# Shaping a nanobody against methylated-DNA--protein-cysteine methyltransferase

The starting design is a 125-residue nanobody modelled against methylated-DNA--protein-cysteine methyltransferase, a DNA repair protein. All structures and binding outcomes here are computed, and none has been measured.

Target: MSTLHYDTFPSPIGALTVAADTTGVRHILFAQNRHDAPGRALWQHGPDAPLVQAAREQLLDYLYGGRRSFDLPLAPAGTPFQLQVWQTLARIPFGETWSYAQLAQAVGRPAASRAVGAANGRNPLPIVLPCHRVIGASGALTGFGGGLPTKQALLQLEGWSPQASARRVAAVVGEDLFAR

Starting design: QVQLVESGGGSVQAGGSLRLSCAASGNTFGLLSMGWFRQGPGKEREGVASIGARSGRLYYTDSVKGRFTISQDNAKNTIYLQMNSLKPEDTAMYFCAGKFLSLDPRNPGEPYRYWGRGTQVTVSS

The predicted pose of the binder on its target:
């Protein structure tokens, strides 16, 4: 059993909590969250644990406009399908959005938009795995684990507009063996 | 974060066969594909074959098509390279490598971040 260390710190979108062990960042939590984090009562306060410190610093840099991407080892727990969806979220660039159907297509399950949406909503690493960049086909902000005002704030920080949501999703990429 | 361990190298006569294995352990979140590279005497390292961790899509360099087969186990954390009809020019150190998710899709950085130590394959004429 790995001990999770956490820190809770103020941010432009309210208090954030990060939790990590030595293998990776496992949770990012808003001040209020739609879904529970399993085992949170057992986490130890450890603001100086290396991955807690790194995640906090990168999240604050992003929220204050000093960073558009992250470089953190991630270790979310979930079903194989959830992990597949969460991994695919990283393909959505800063300032862009996908529809739930586009995410389902990128996951390789084009008929599974509702299941993909449910997995997206249970993302334990929001912001870093950008579930806020997934919106309804009409541009509607249909749900978010940290609440719709937080989702809108994150999208606005990234310069999002409804016109950006019409962008075509690229085919599944990242299996180019011989890129040097 | 992740460890890659190769096995199955050795010496064989031309026309023979060998089967390489590579097991990934540790934190495999974000593993997109695994593959085999090789470096022969006095040559640059080159890609041989790869397999998509999720898709199972296969790629082979031209010089091994029809002779080598890459595959993966059901848990998708071990890959194999079945090498048939081996030629002396296949002599090389064979490395397993893993391509991992970049959290910056527009600037993916180093595509193969993790490498095994390699296993020697020697094909005598």

Residues are numbered sequentially along each chain, not by an antibody scheme. In the binder's CDR1 loop, Phe29 sits among target Leu74, Pro76, Leu83, Gln87 and Leu129. In CDR2, Arg54 rests on target Gln84, near the like-charged Arg91. CDR3 stretches from target Ser69 and Phe70 across to Pro93 and Glu96, while several binder residues meet the target's tail around Leu177.

## Tyr59Trp and Gly98Val

Is the Tyr59Trp, Gly98Val variant predicted to bind more tightly than the starting design? Yes, it is, and both substitutions are carried forward. Binder Tyr59 in CDR2 only grazes target Leu177, and the larger tryptophan makes no stable contact. Position 98 in CDR3 has no lasting contact as either glycine or valine. The contacts do not explain the gain.

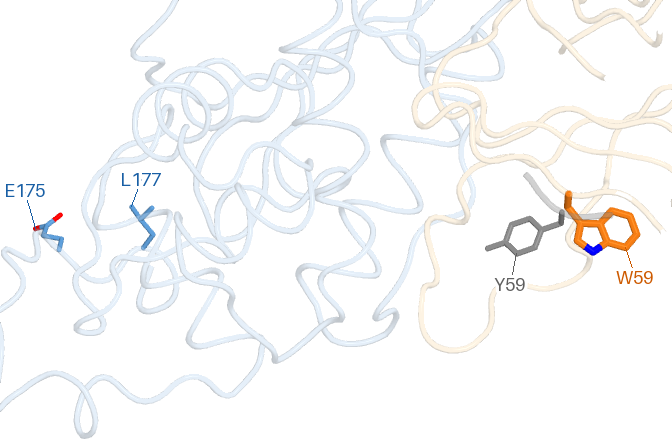
Tyr59Trp near target Glu175 and Leu177, with the old side chain gray, the new one orange and target residues blue. Each close-up shows one of several predicted models, with close polar atoms joined by dashes; some don't hold up in repeat predictions, and the text doesn't count them.

## Arg54His and Asp104His

How does the Arg54His, Asp104His variant bind compared with the best design so far? It is predicted to bind much more weakly. Binder His54 keeps arginine's packing on target Gln84 and adds a hydrogen bond to Gln87. In CDR3, His104 likewise keeps the packing on target Ser69 and adds a hydrogen bond to it. The contacts leave the loss unexplained, and show that extra hydrogen bonds need not improve a design.

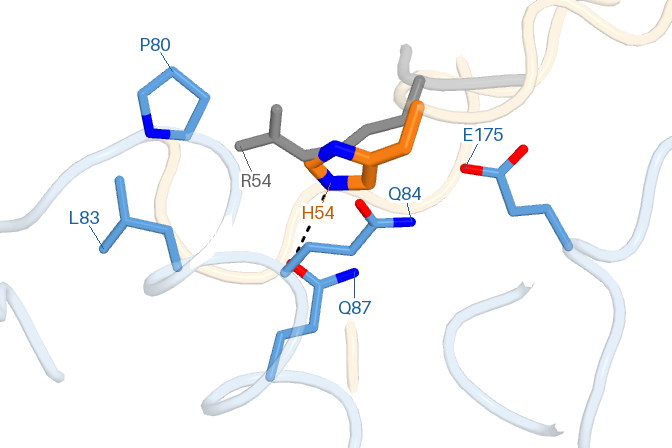
Arg54His beside target Pro80, Leu83, Gln84 and Gln87.

## Leu103Asn

What is the expected consequence of Leu103Asn for target engagement? Probably far weaker engagement. Binder Leu103 in CDR3 lies against target Phe70 and Leu74, which asparagine only brushes. Nearby, binder Leu101, Asp104 and Pro105 lose their contacts with target Ala90, Ser69 and Arg91, respectively, though some new packing appears elsewhere. A polar amide likely suits this hydrophobic patch poorly, loosening the loop.

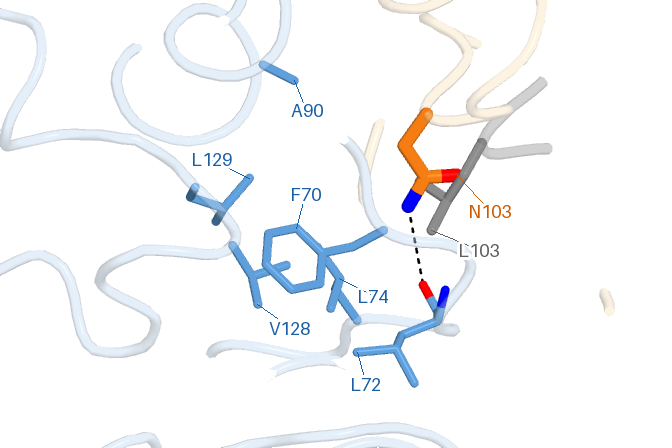
Leu103Asn near target Phe70, Leu72 and Leu74.

## Phe29Leu and Leu101Phe

Would Phe29Leu with Leu101Phe be expected to mature affinity? No, predicted affinity erodes sharply. Beforehand, binder Phe29 fills its largely hydrophobic pocket and Leu101 rests on target Gln87 and Ala90. The variant cannot be placed reliably on the target. Leucine may underfill the pocket, or phenylalanine may crowd its site, but this trial cannot separate the two.

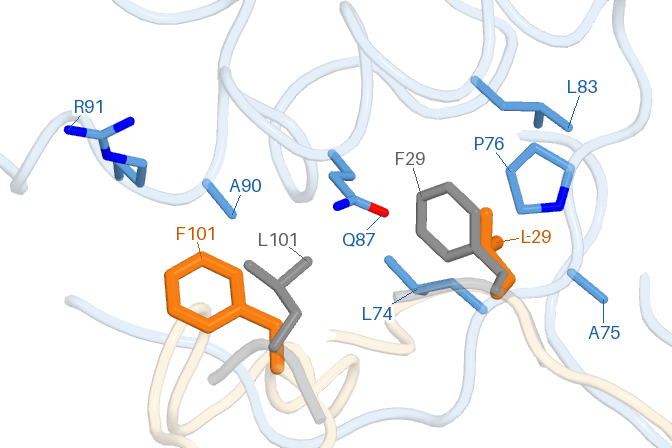
Phe29Leu and Leu101Phe overlaid on the earlier pose, near target Leu74, Leu83, Gln87 and Ala90.

## Phe29Tyr

Should Phe29Tyr be considered a gain-of-binding variant? No, it is predicted to lose binding. The binder's new ring still touches target Leu74, Pro76 and Leu83, and tyrosine hydrogen-bonds to the backbone of Leu83 and Gln87. However, packing on target Gln87 and Leu129 is gone. The added hydroxyl seems to cost more in hydrophobic fit than its bonds repay.

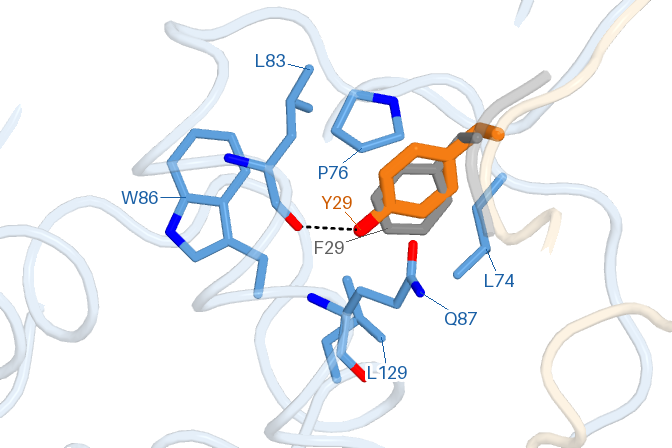
Phe29Tyr among target Leu74, Pro76, Leu83, Gln87 and Leu129.

## Phe29Pro

Is the Phe29Pro variant predicted to bind more tightly than the best design so far? No, predicted binding is far weaker, and no dependable pose emerges. Proline's small ring probably cannot span the pocket between target Leu74 and Leu129 as phenylalanine does. It also constrains the backbone, which may reshape the binder's CDR1.

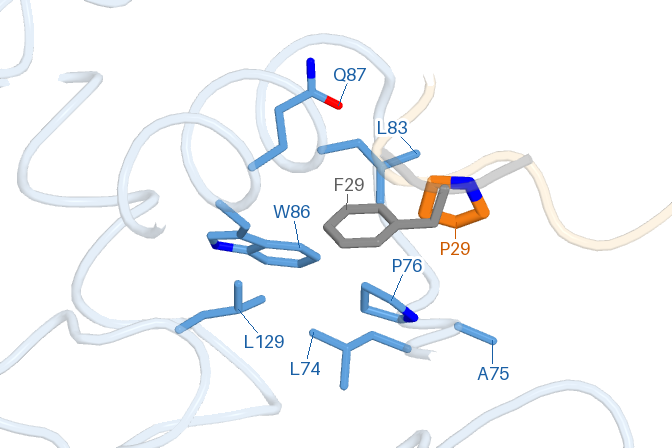
Phe29Pro overlaid on the earlier pose, among target Leu74, Pro76, Leu83 and Leu129.

## Pro105Leu and Arg106Lys

How does the Pro105Leu, Arg106Lys variant compare with the best design so far? Its modelled binding is weaker. Binder Pro105 lies on target Arg91 and Pro93, whereas leucine meets Ser69 instead. Binder Arg106 rests on target Pro93, hydrogen-bonds to the Phe94 backbone and forms a salt bridge with Glu96. Lysine sustains none of this. Positive charge alone may not replace arginine's broad hydrogen-bonding group, although losing proline's rigidity could also be responsible.

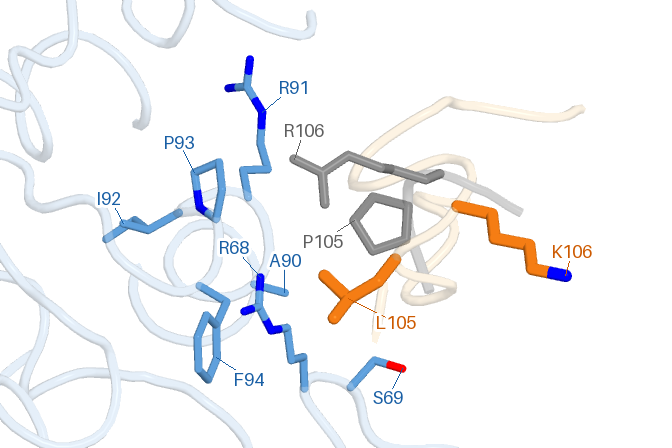
Pro105Leu and Arg106Lys near target Ser69, Arg91, Pro93 and Phe94.

## Asn27Glu and Arg106Thr

What are Asn27Glu and Arg106Thr predicted to do to target engagement? They probably weaken it greatly. In the binder's CDR1, glutamate keeps Asn27's packing on target Ala75 but loses its hydrogen bonds to the Thr23 and Leu74 backbone, plausibly because a carboxylate cannot donate them. The short Thr106 gives up arginine's hold on target Pro93, Phe94 and Glu96. Either loss could drive the result.

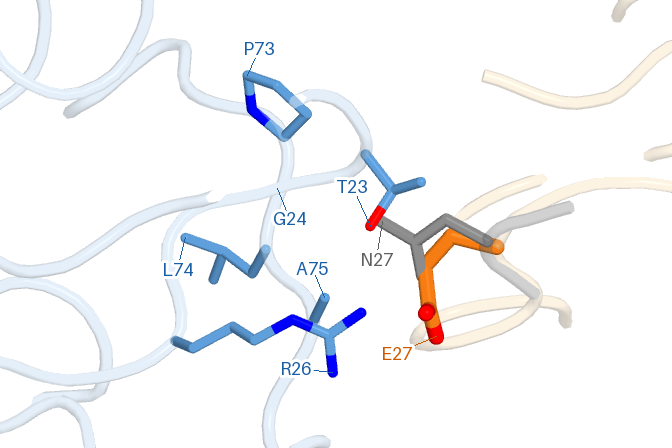
Asn27Glu near target Thr23, Leu74 and Ala75.

## Ser102Val

Would Ser102Val count as an affinity-maturing change? No, computed affinity falls steeply. Binder Ser102 only skims target Ala90, and valine has no stable contact. Its neighbours move: binder Leu101 trades target Ala90 for Arg91, Leu103 leaves Phe70, and Asp104 leaves Ser69. A branched side chain here probably disturbs the shape of CDR3, so a residue with little contact can still matter.

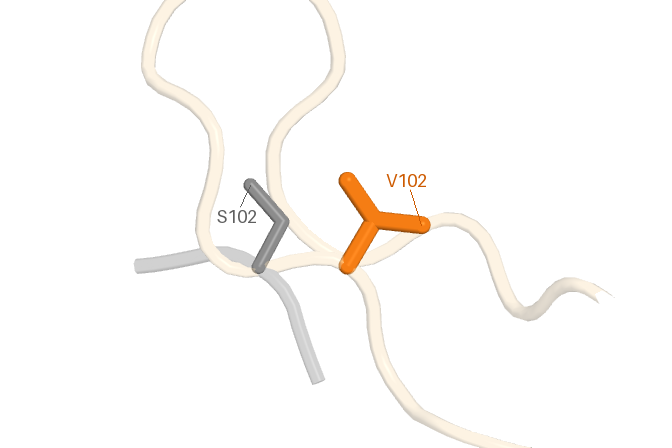
Ser102Val, with no target residue close enough to be drawn.

## Gly30Ser and Arg54Asn

Should Gly30Ser with Arg54Asn be considered a gain-of-binding variant? Yes, it gains predicted binding, and both substitutions are kept. Binder position 30 just brushes target Gln87 before and after. Asn54 exchanges arginine's contact with target Gln84 for packing on Pro80 and Leu83 and a hydrogen bond to Gln87. The backbone of binder Phe29 and Leu31 also bonds to that glutamine, and Phe29 reaches target Trp86.

A compact, neutral residue may let both loops settle against this helix. Yet His54 also bonded to target Gln87 in a variant that fared poorly, and neither of the present substitutions is tested alone.

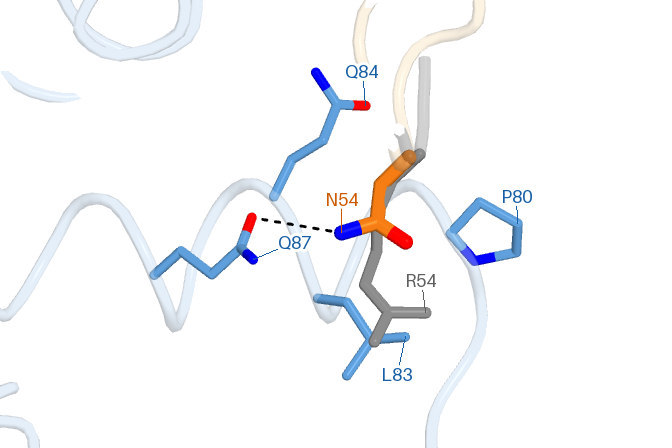
Arg54Asn beside target Pro80, Leu83, Gln84 and Gln87, with the old binder overlaid on the new pose.

## Arg113Trp

Does the Arg113Trp variant bind more tightly than the best design so far? No, it is predicted to bind far more weakly. Binder Arg113 in CDR3 hydrogen-bonds to the backbone of target Leu177, while the tryptophan variant has no convincing placement. A bulky, rigid ring may be unable to reproduce the flexible arginine's bond to the tail.

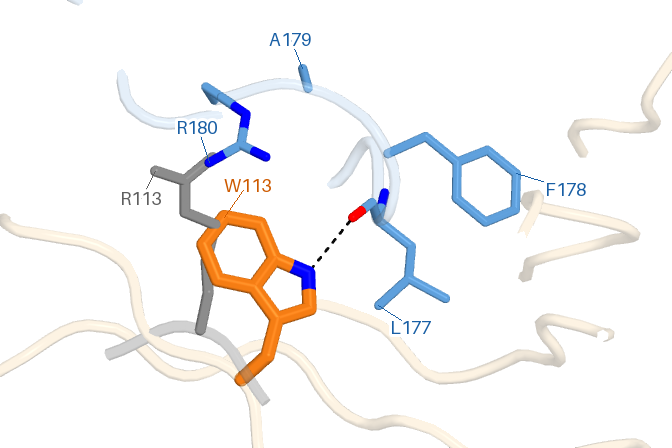
Arg113Trp beside target Leu177, Phe178, Ala179 and Arg180.

## Phe29Val

How does the Phe29Val variant bind relative to the best design so far? Much more weakly, the prediction says. Binder Phe29 now contacts target Trp86 as well as its original partners, and with valine the pose becomes uncertain. Hydrophobicity alone appears insufficient: the pocket seems to need a large, flat, nonpolar ring.

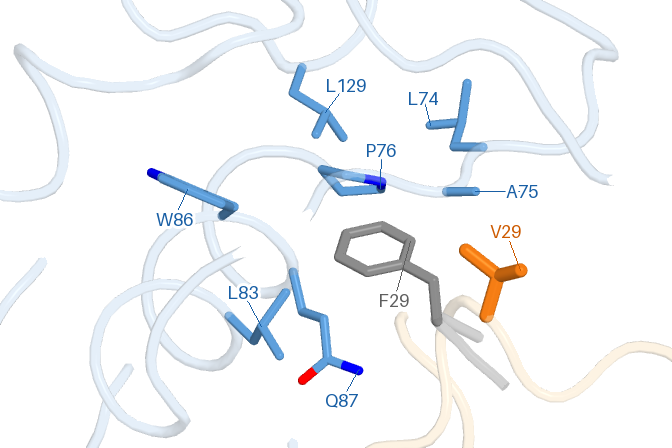
Phe29Val overlaid on the earlier pose, among target Leu74, Leu83, Trp86 and Leu129.

## Met34Gly and Ser55Tyr

What follows for target engagement from Met34Gly and Ser55Tyr? Engagement is predicted to drop severely. Binder Met34 in CDR1 lightly touches target Leu177, and Ser55 in CDR2 rests on target Gln84 and hydrogen-bonds to Glu175. The variant finds no reliable pose. Glycine could remove support beneath CDR1, or tyrosine could be too large for serine's place.

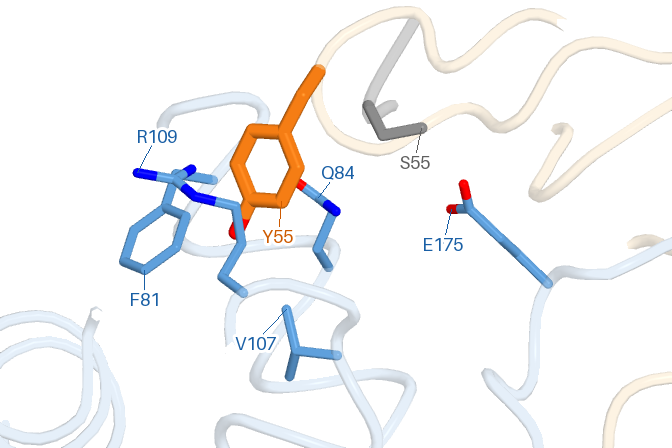
Ser55Tyr overlaid on the earlier pose, near target Gln84, Val107 and Glu175.

## Leu31His and Met34Val

Would Leu31His with Met34Val mature affinity? No, modelled affinity erodes badly, and the binder's position becomes unclear. Binder Leu31 bonds to target Gln87 through its backbone, and Met34 is only marginally in contact with target Leu177. Since neither side chain makes much direct contact, a change in CDR1's shape is a possible cause, from either substitution.

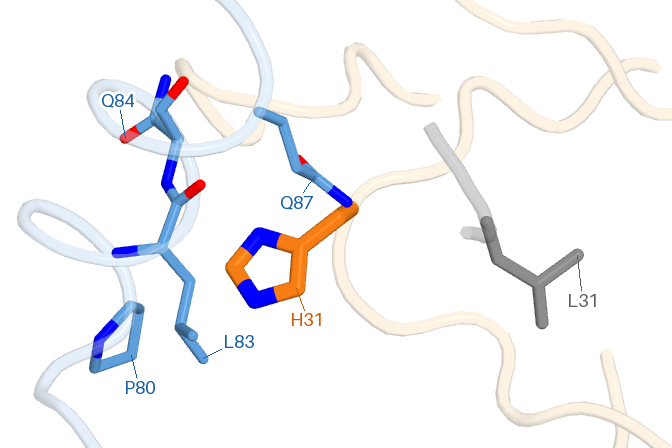
Leu31His overlaid on the earlier pose, near target Pro80, Leu83, Gln84 and Gln87.

## Asn27Ala and Pro108Gly

Is Asn27Ala with Pro108Gly a gain-of-binding variant? No, the predicted loss is large. Binder Asn27 hydrogen-bonds to the target's Leu74 backbone, and Pro108 in CDR3 leans on target Ser69. Neither replacement holds a contact. The binder shifts, also losing packing on target Glu175 and Leu177. The missing amide, a floppier CDR3, or both may be responsible.

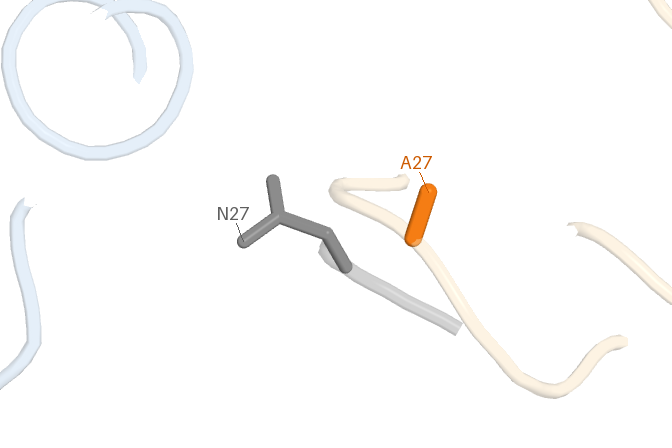
Asn27Ala, with the old binder overlaid on the new pose and no target residue close enough to be drawn.

## Ser33Asn and Leu103Trp

Is tighter binding predicted for the Ser33Asn, Leu103Trp variant? No, binding is predicted to be far weaker, with no trustworthy pose. Beforehand, binder Ser33 in CDR1 touches target Glu175 and hydrogen-bonds to its backbone, while Leu103 sits on target Leu74. Both replacements are larger and may crowd their sites. Alongside Leu103Asn, this suggests a medium-sized hydrophobic residue at 103, though Ser33Asn could account for this loss.

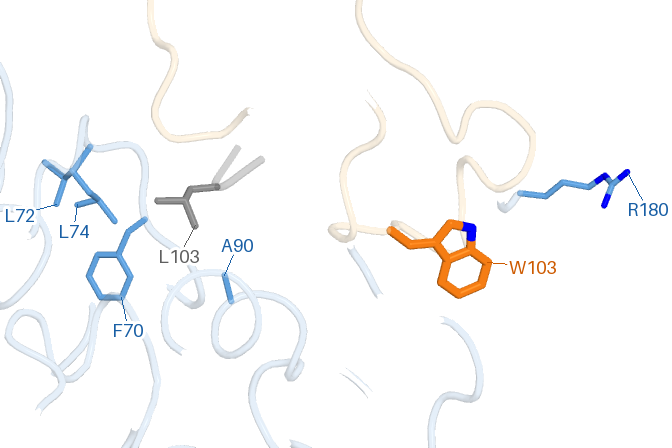
Leu103Trp overlaid on the earlier pose, near target Phe70, Leu72 and Leu74.

## Arg57Asp

How does the Arg57Asp variant bind compared with the best design so far? It is predicted to bind about equally well, and Arg57 is retained. Binder Arg57 in CDR2 forms a salt bridge with target Glu175, whereas aspartate makes no lasting contact. Binder Ser33 and Ser55 also let go of that glutamate. These interactions apparently contribute little, perhaps because the target's tail is flexible.

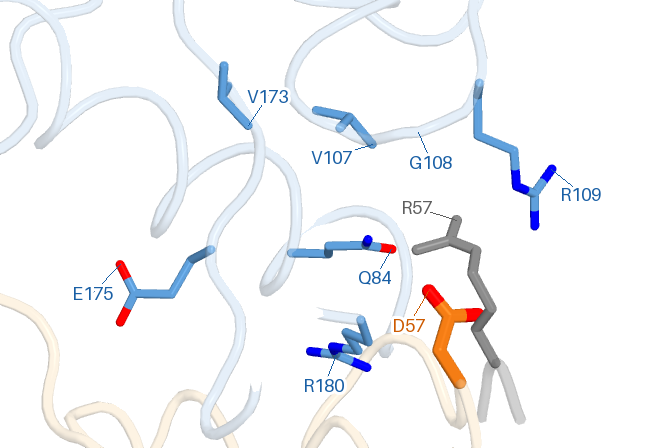
Arg57Asp near target Val107, Arg109, Glu175 and Arg180.

## Gly35Asp

What is the predicted consequence of Gly35Asp for target engagement? Probably stronger engagement, and the substitution is kept. Binder Gly35 in CDR1 scarcely reaches target Leu177, but aspartate forms a salt bridge with Arg180. The pose shifts: binder Trp59 now packs on that arginine, while Leu32 and Ser33 release target Glu175. Pairing the arginine with an opposite charge and an aromatic face likely outweighs the lost contacts.

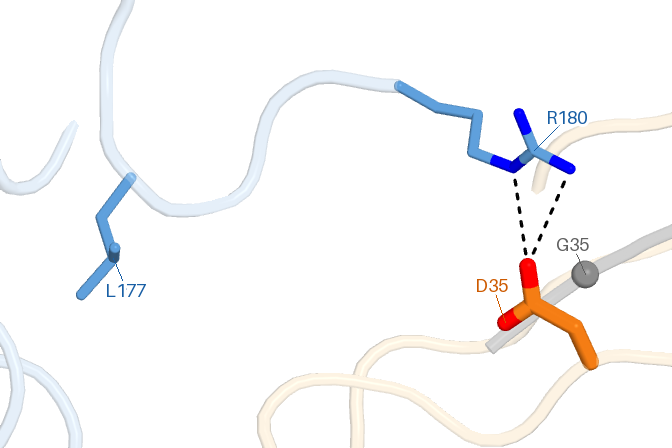
Gly35Asp near target Leu177 and Arg180.

## The resulting design

The best design overall carries Gly30Ser, Gly35Asp, Arg54Asn, Tyr59Trp and Gly98Val. It is predicted to bind far better than the starting design, with a confidently modelled interface.

Final design: QVQLVESGGGSVQAGGSLRLSCAASGNTFSLLSMDWFRQGPGKEREGVASIGANSGRLWYTDSVKGRFTISQDNAKNTIYLQMNSLKPEDTAMYFCAVKFLSLDPRNPGEPYRYWGRGTQVTVSS

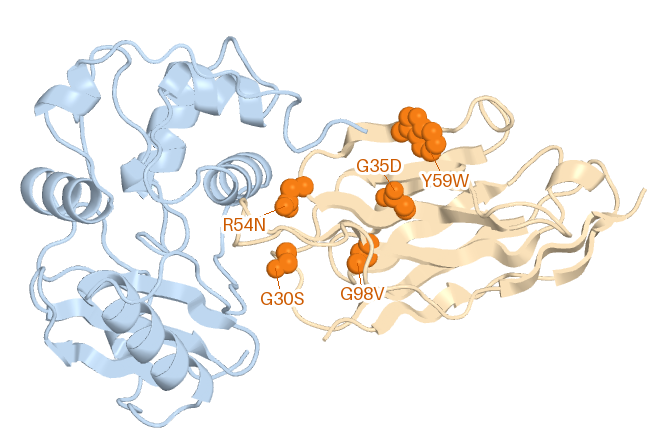
The whole final complex, with the target pale blue, the binder pale orange and side chains that differ from the start as orange spheres.

## What this target wants from a binder

Most clearly, the predictions favor phenylalanine at binder position 29, in the pocket formed by target Leu74, Pro76, Leu83, Trp86, Gln87 and Leu129. In CDR3 they favor leucine at 103 against target Phe70 and Leu74, and serine over valine at 102. An acid at binder position 35 is preferred for target Arg180, with Trp59 alongside it.

Evidence from paired substitutions is less certain. It supports small amides at binder position 27, for the target's Thr23 and Leu74 backbone, and at 54, for Gln87. It also supports keeping binder Leu101 on target Ala90, and Pro105 and Arg106 along the target's Arg91 to Glu96 stretch.

The predictions argue against smaller or hydroxyl-bearing residues at binder position 29, a polar amide at 103 and tryptophan at 113. Contacts with target Glu175 appear dispensable, and they seem a poor reason to disturb the hydrophobic packing or the loop shapes that support it.